Editing a minibinder against a bacterial DUF2017 protein

The binder covers a largely helical surface of a bacterial DUF2017 domain-containing protein, where small and hydrophobic side chains lie among polar and charged ones.

Target sequence: MIPFVRRADGVHLGMSSGERGVLTSLTEQLQQVLDGDLSSDPVAARMFPDAYRDDPDASAEFRRWTESDLVAQKTTNASTVHAWLTGARDGAFTSEDEQAWLRCLTDLRLTIADRLGIVDAATEAQSYGADTGVGLRDVYDWLGYVQEHLVETLTSAR

Starting binder, 64 residues: SMSLEEFMKMAEEKVKESGSEEAKKAFEKAKKAAEENDDDDDAFFYKLQFAVILAFIRELERSR

Predicted structure:
């Protein structure tokens, strides 16, 4: 199914129940990561590269405040996306919805792909694909397709 | 390759072995959705959802 559809009143979420199920599972895992101890999670370096830069002149309090604000923003974005996936929101995307989706899809790709162990996509896909026909490469590739389609839909103003 | 039903049964076994309540919750939700589905075009996506759950269990095992 087409993931995002431009209509007369704006962009709408498409996606089948199966597609929404995949994203819901991934988004809930992202919410767990954001709610947990980020200092012990290697995925944090991927999501917060500026927050982990070494700055010996910055106070530890300032760094903690900045990270807390960014975590809150990412948590809000993930909650917005989750609401769309579960049917708590529908209709046309607002500008705030568009931003939440763009940011959350980026976080999903970085966090869930890393969490799912895509370190060597060819090796990982062979390991899973040989047994089941569906592997972690397929999840990662599909997320890329979804994000590309959203960007194209949002930038195709005609 | 595995059918959706075969994949689901394997995932159920892995979830049970894991002892993870989060994996169990995610699996039961996915199982219910897959059983209620009458759209053959979605079988691939239900397999993806089970693959996500299996990868979550693998990450839990690595962190132990």
């Amino acid at each position: 199914m087409i993931p995002f559809v431009r209509r007369a009143d704006g962009v709408h979420l498409g996606m089948s129940s199966g597609e929404r199920g995949v994203l819901t599972s991934l988004t809930e895992q992202l919410q767990q990561v954001l709610d947990g101890d980020l200092s012990s999670d290697p995925v944090a370096a991927r999501m917060f590269p500026d927050a982990y830069r070494d700055d010996p002149d910055a106070s530890a309090e300032f760094r903690r405040w900045t990270e807390s604000d960014l975590v809150a923003q990412k948590t809000t974005n993930a909650s917005t996306v989750h609401a769309w996936l579960t049917g708590a929101r529908d209709g046309a995307f607002t500008s705030e919805d568009e931003q939440a989706w763009l940011r959350c899809l980026t976080d999903l790709r970085l966090t869930i792909a890393d969490r799912l162990g895509i370190v060597d996509a060819a090796t990982e896909a062979q390991s899973y694909g040989a047994d089941t026909g569906v592997g972690l490469r397929d999840v990662y590739d599909w997320l890329g397709y979804v994000q590309e389609h959203l960007v194209e839909t949002l930038t195709s103003a005609r | 390759s595995m059918s959706l039903e075969e994949f689901m049964k394997m995932a159920e076994e892995k979830v049970k072995e894991s002892g993870s309540e989060e994996a169990k919750k995610a699996f039961e939700k996915a199982k219910k959705a897959a059983e209620e589905n009458d759209d053959d075009d979605d079988a691939f996506f239900y397999k993806l959802q089970f693959a996500v759950i299996l990868a979550f269990i693998r990450e839990l095992e690595r962190s132990r």

The starting design lays its third helix along target G18, G21, V22 and L26 on one side and target V134, L136, V139 and W142 on the other. Target residues are always identified as such, and all others belong to the binder. Every structure here, and every gain, loss or tie, is a computed estimate rather than a measurement. Each candidate is made from and compared with the current lead, initially the starting design.

1. How does K47L/L48W/Q49N fare? Prediction: It ranks far worse, with no reliable placement on the target. In the current lead, L48 sits among target V22, V134, V139 and W142, K47 touches target V134, and Q49 hydrogen bonds to the backbone of target G21. Tryptophan may be too bulky or asparagine too short, but neither is tested alone.

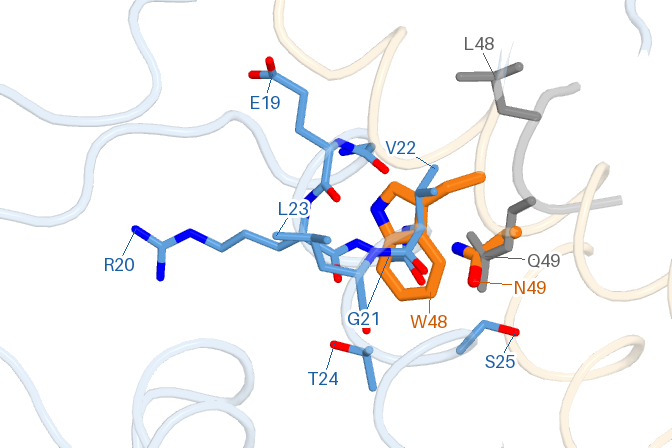
L48W and Q49N overlaid on the earlier pose near target G21 and V22, with old side chains gray, new ones orange and target residues blue. Dashes in these pictures mark polar contacts in a single prediction; some don't hold up in repeat predictions, and the text doesn't count them.

2. What comes of S18V/E22L/Q49M? Prediction: This candidate ranks far worse and has no dependable pose. S18 makes no lasting target contact, and E22 only grazes target Q32. Methionine cannot reproduce the hydrogen bond from Q49 to target G21, which makes it a plausible cause.

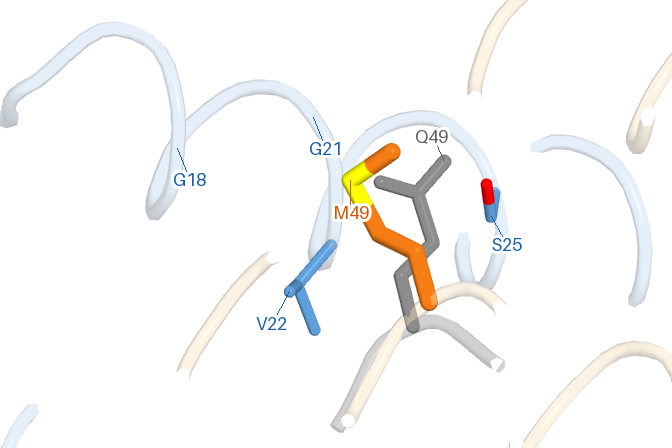
Q49M beside target G18, G21, V22 and S25.

3. What does I57A/S63N do? Prediction: It ranks better and becomes the current lead. Neither third-helix position holds a steady target contact, before or after. Elsewhere, V52 gains target S25 and F56 gains target T111 and R115, so the benefit may come indirectly from how the helix settles.

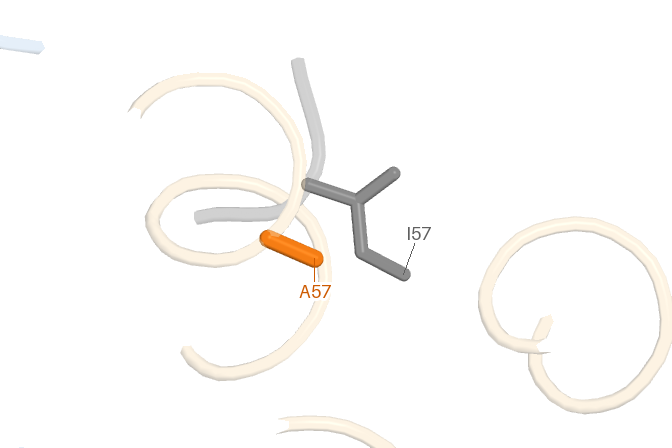
I57A, with no target residue close enough to draw.

4. Where does F7V/F45A land? Prediction: The pair ranks far worse. F7, in the first helix, rests against target T132 and V134, and valine gives up both. A45 stays near target G18 and E19 but no longer reaches target V22 and W142. Lost hydrophobic contact probably matters, though the two edits cannot be separated.

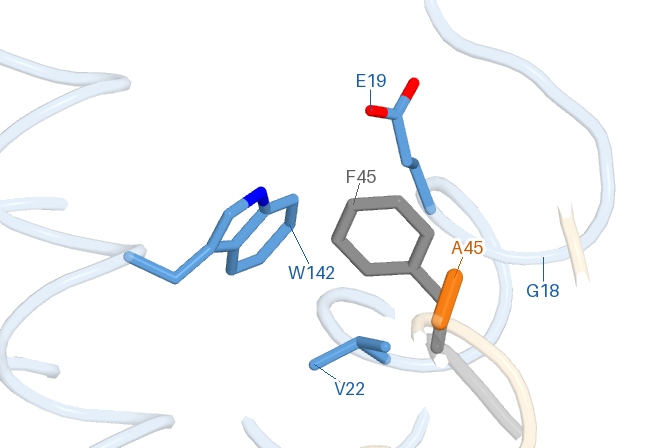
F45A with target G18, E19, V22 and W142.

5. And F44W on its own? Prediction: It ranks worse. The phenylalanine lies against target V134, whereas tryptophan meets target D138 instead. A larger ring beside a charged carboxylate is probably a poorer match for this spot.

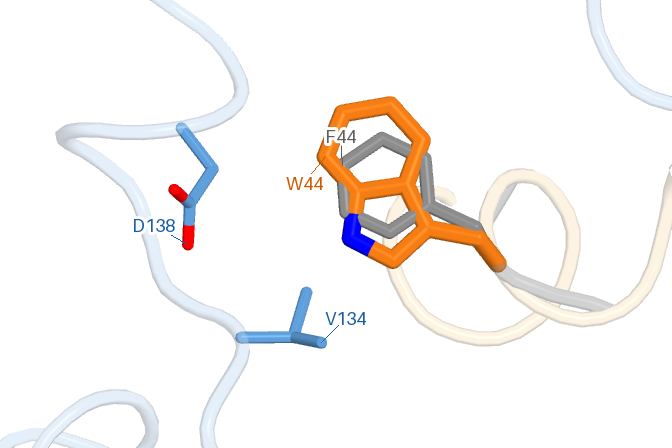
F44W near target V134 and D138.

6. How does M2Q/F7Y/I53P compare? Prediction: It ranks far worse, and its position on the target is uncertain. The first two edits add polarity where M2 touches target T132 and F7 touches target T132 and V134. I53 only brushes target S25, but proline there could kink the middle of the main binding helix.

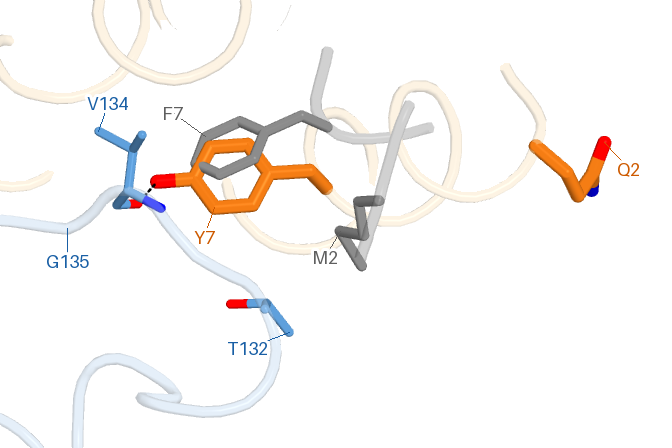
F7Y and M2Q near target T132, V134 and G135.

7. What happens with M8L/E59L? Prediction: The result ranks far worse. Position 8 has no steady target contact either way, while L59 keeps the glutamate's contact with target R115 and adds target V119. K14 gains a salt bridge to target D131, and F56 loses target T111. These contacts do not explain so large a drop.

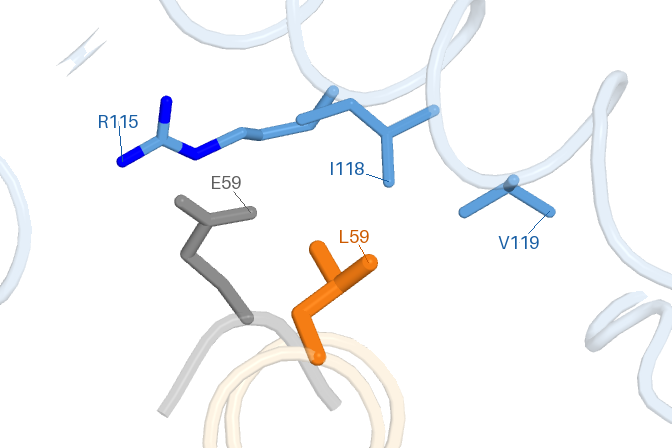
E59L beside target R115, I118 and V119.

8. What about E22L alone? Prediction: This edit ranks better and is carried forward. Leucine, like glutamate, only skims target Q32 from the second helix, but the backbone of V52 gains a hydrogen bond to target Q29. Removing a negative charge near target E28 may help. The result also suggests that S18V or Q49M caused the drop in candidate 2.

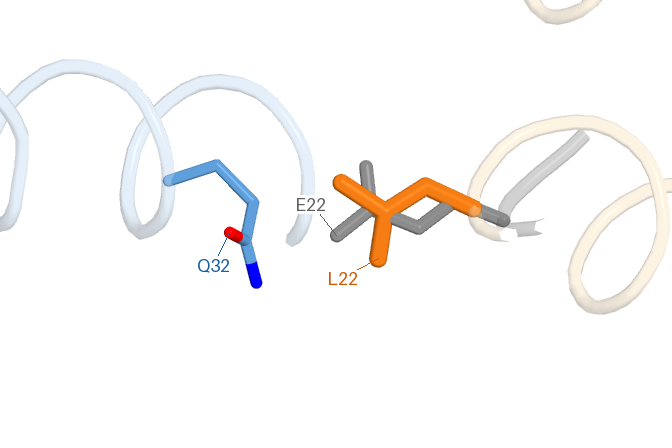
E22L next to target Q32.

9. How does F7M/S20D/A55G turn out? Prediction: It ranks far worse. M7 preserves the contact with target V134, and loop position 20 stays clear of the target. Glycine removes the methyl group that A55 sets against target L136, and R62 loses target I118. A more flexible helix may contribute, but no single edit can be blamed.

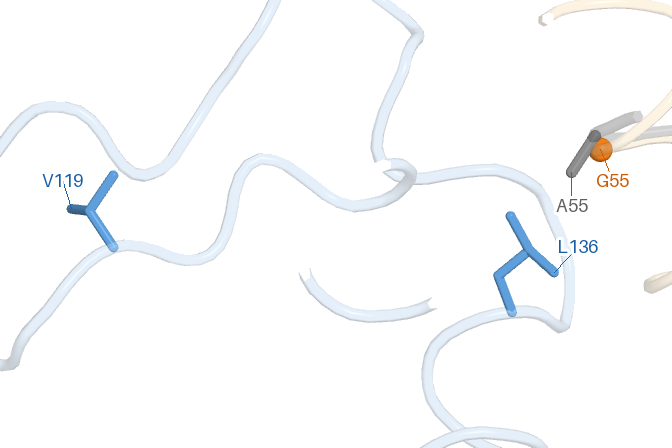
A55G near target V119 and L136.

10. What is the effect of L22M/F44Y/F45W? Prediction: Together they rank far worse. M22 makes fuller contact with target Q32, but Y44 trades target V134 for a glancing touch on target D138, and W45 loses target V22. D42 also loses its hydrogen bonds to target S16 and G18, suggesting that the larger rings unseat this end of the helix.

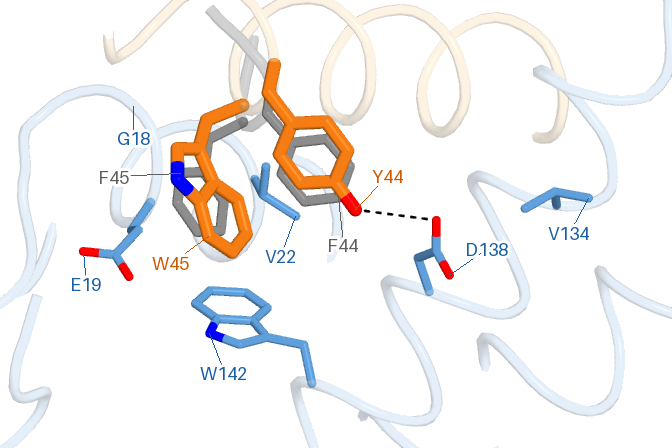
F45W and F44Y among target G18, E19, V22, V134, D138 and W142.

11. What follows from V52A? Prediction: The candidate ranks far worse and cannot be placed reliably. V52 sits midway along the binding helix, against target S25, L26 and V139. Alanine lacks two of valine's methyl groups and probably leaves a gap at the hydrophobic center of the interface.

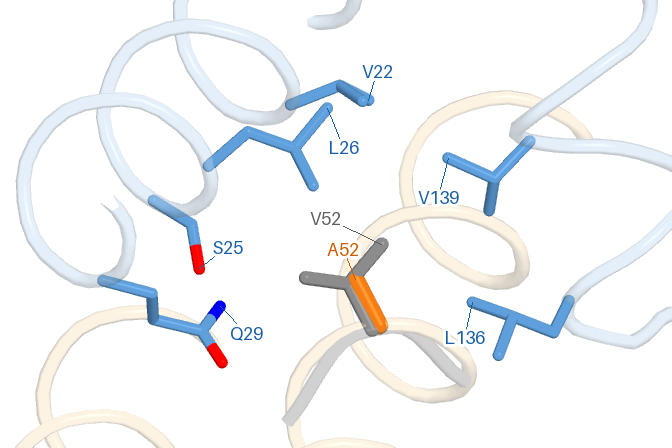
V52A surrounded by target V22, S25, L26, Q29, L136 and V139.

12. How does F44L/A51L/F56H do? Prediction: It ranks far worse, with no trustworthy pose. In the current lead, F44 meets target V134, A51 lies against target G135, and F56 covers target Q29 and Q32. Leucine may crowd the close approach to that glycine, and histidine offers a smaller, more polar ring, but their shares are unknown.

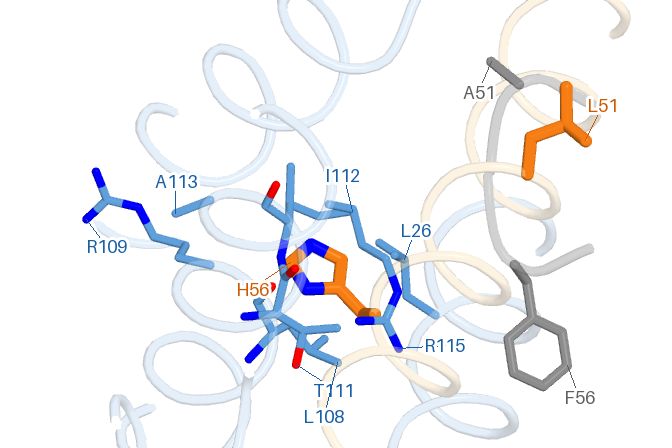
F56H and A51L overlaid on the earlier pose near target L26, T111, I112 and R115.

13. Where does D42H/I53T stand? Prediction: It too ranks far worse and lacks a settled pose. D42 hydrogen bonds to target S16 and the backbone of target G18, while I53 lightly touches target S25 and Q29. A small carboxylate suits the hydroxyl and backbone groups at the start of a target helix, and histidine probably cannot copy it. Threonine may also weaken the binder's helix.

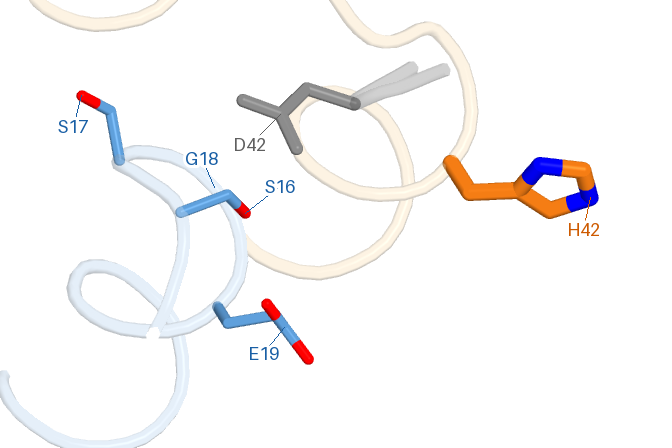
D42H overlaid on the earlier pose beside target S16, S17, G18 and E19.

14. What does K29A/K47V/L48M bring? Prediction: The combination ranks far worse, leaving the binding mode unclear. Alanine removes the salt bridge from K29 to target E28. The other edits reshape K47, which touches target V134, and L48, which meets target V134, D138 and V139. Lost charge pairing or a poorer fit could each contribute.

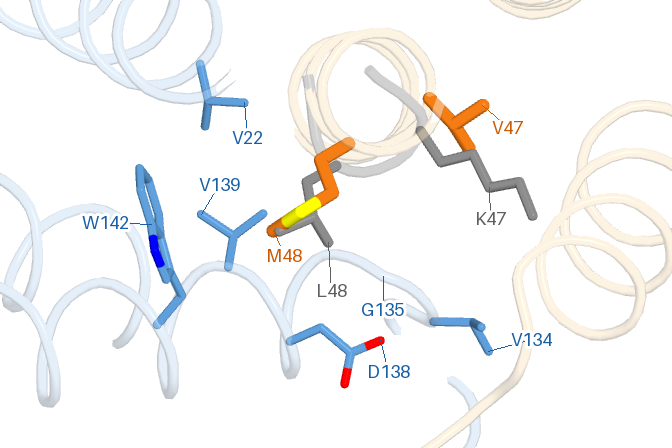
L48M and K47V near target V134, D138, V139 and W142.

15. How does F7M/M10L/F44P perform? Prediction: It ranks better and takes over as the current lead. M7 keeps target V134, position 10 has no steady contact, and P44 gives up the contact that F44 makes with target V134. The pose shifts, and E59 moves away from like-charged target D41 and forms a salt bridge with target R115. Proline is probably tolerated because it sits near the start of the helix, though the credit belongs to the set.

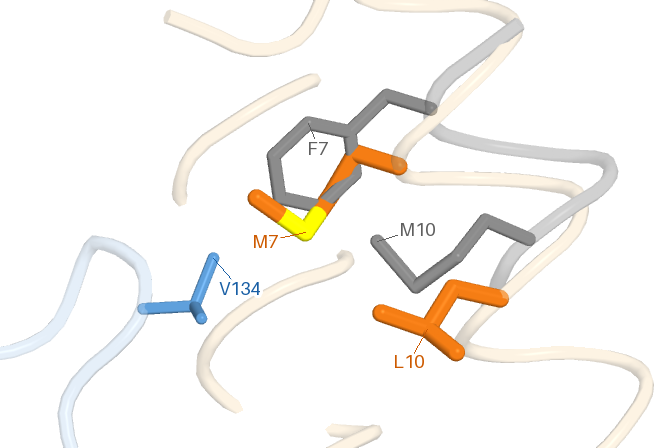
F7M and M10L with target V134.

16. What does A55G do by itself? Prediction: It ranks worse. Alanine's contact with target L136 dwindles to a faint touch, and E59 again approaches target D41. In this setting, the lost methyl group and the renewed charge repulsion are plausible costs.

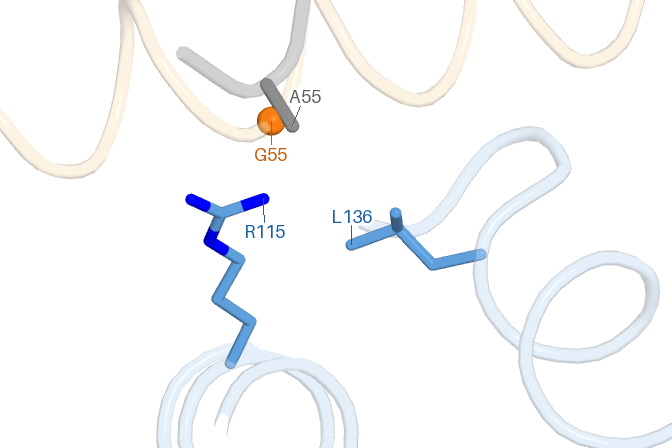
A55G between target R115 and L136.

17. And Q49M by itself? Prediction: The edit ranks far worse and yields no credible pose. Q49 lies against target G21 and V22 and hydrogen bonds to target S25 and the target G21 backbone. Methionine has a similar length but no amide, so those polar contacts appear to be what matters.

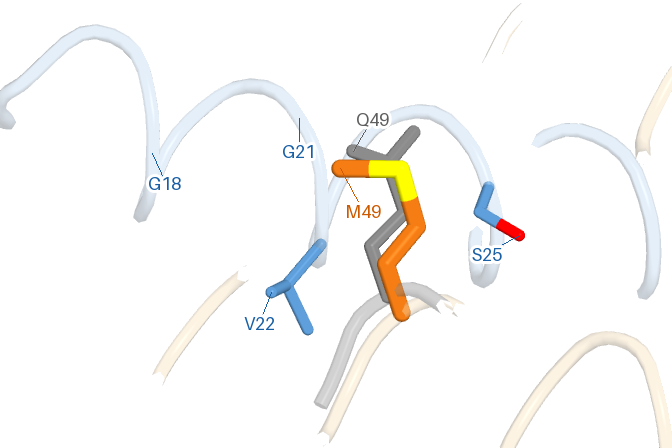
Q49M facing target G18, G21, V22 and S25.

18. How does A26N/A55G/E59S fare? Prediction: This set ranks better and becomes the current lead. Where A26 has no steady contact, N26 touches target S25 and hydrogen bonds to target E28 and Q29, and nearby L22 now meets target E28 and Q29 too. G55 loses target L136. S59 gives up the salt bridge to target R115 but removes a like charge beside target D114. Since A55G alone ranks worse, its companions probably offset its cost or change its surroundings.

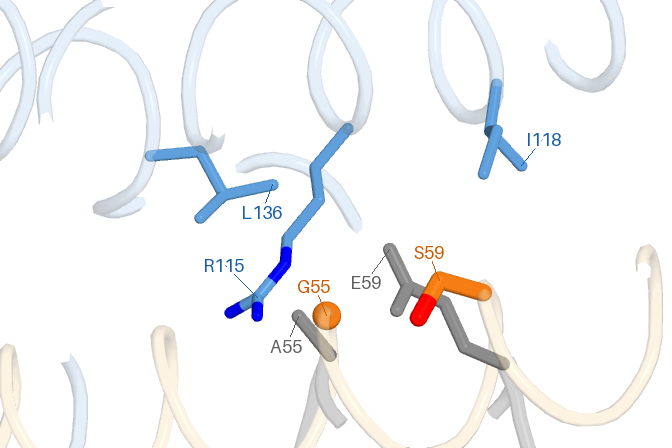
E59S and A55G near target R115, I118 and L136.

19. What results from G55Q/F56W/R58Y? Prediction: It ranks worse. Q55 reaches target V119 and L136, and W56 adds target Q32 and V33. However, Y58 loses the arginine's hydrogen bonds to target Y128 and the target T132 backbone, and R62 loses its salt bridges to target D41 and D114. The added bulk apparently does not repay those polar losses.

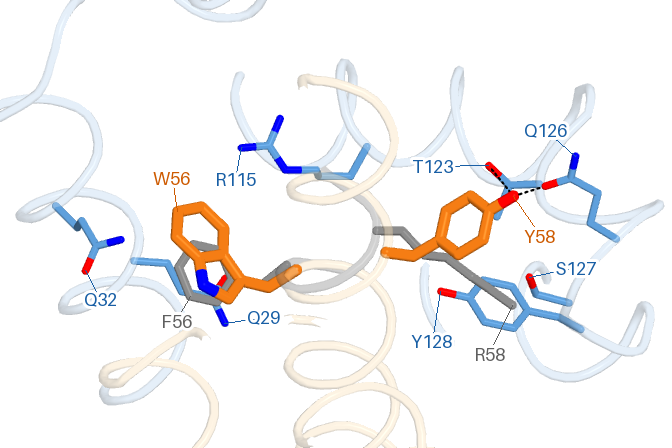
F56W and R58Y near target Q29, Q32, R115, Q126 and Y128.

Candidate 18 is the best design overall, ranking far better than the start, with a confidently predicted interface. It carries F7M/M10L/E22L/A26N/F44P/A55G/I57A/E59S/S63N.

Final sequence: SMSLEEMMKLAEEKVKESGSELAKKNFEKAKKAAEENDDDDDAPFYKLQFAVILGFARSLERNR

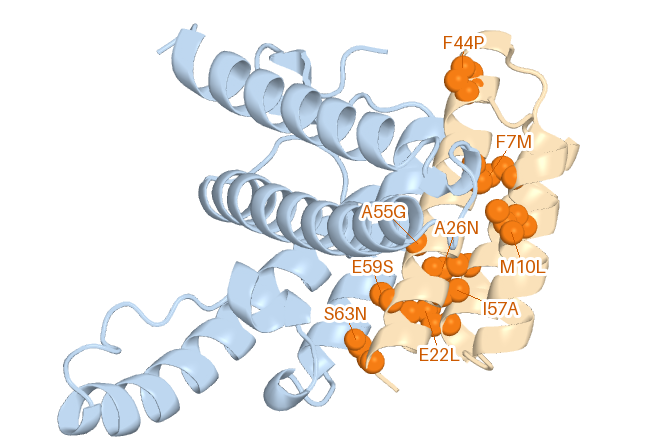
The final complex, with the target pale blue, the binder pale orange and side chains that differ from the start as orange spheres.

What does this target want from a binder? The predictions favor a helix with closely fitted hydrophobic side chains: F45 against target V22 and W142, L48 and small A51 by target G135, V52 against target L26 and V139, and F56 against target Q29 and R115.

Around that core, they favor polar partners. Q49 supplies an amide for target G21 and S25, D42 a carboxylate for target S16 and G18, and N26 an amide for target E28 and Q29, with leucine preferred to glutamate at nearby position 22. R58 bonds to target Y128 and T132, and R62 pairs with acidic target D41 and D114. The single-edit evidence is strongest for V52 and Q49, while most other preferences rest on grouped edits or modelled contacts.

The predictions argue against shrinking V52, removing the amide at 49, enlarging the ring at 44, introducing glycine at 55 on its own and, less certainly, placing proline in the middle of the binding helix.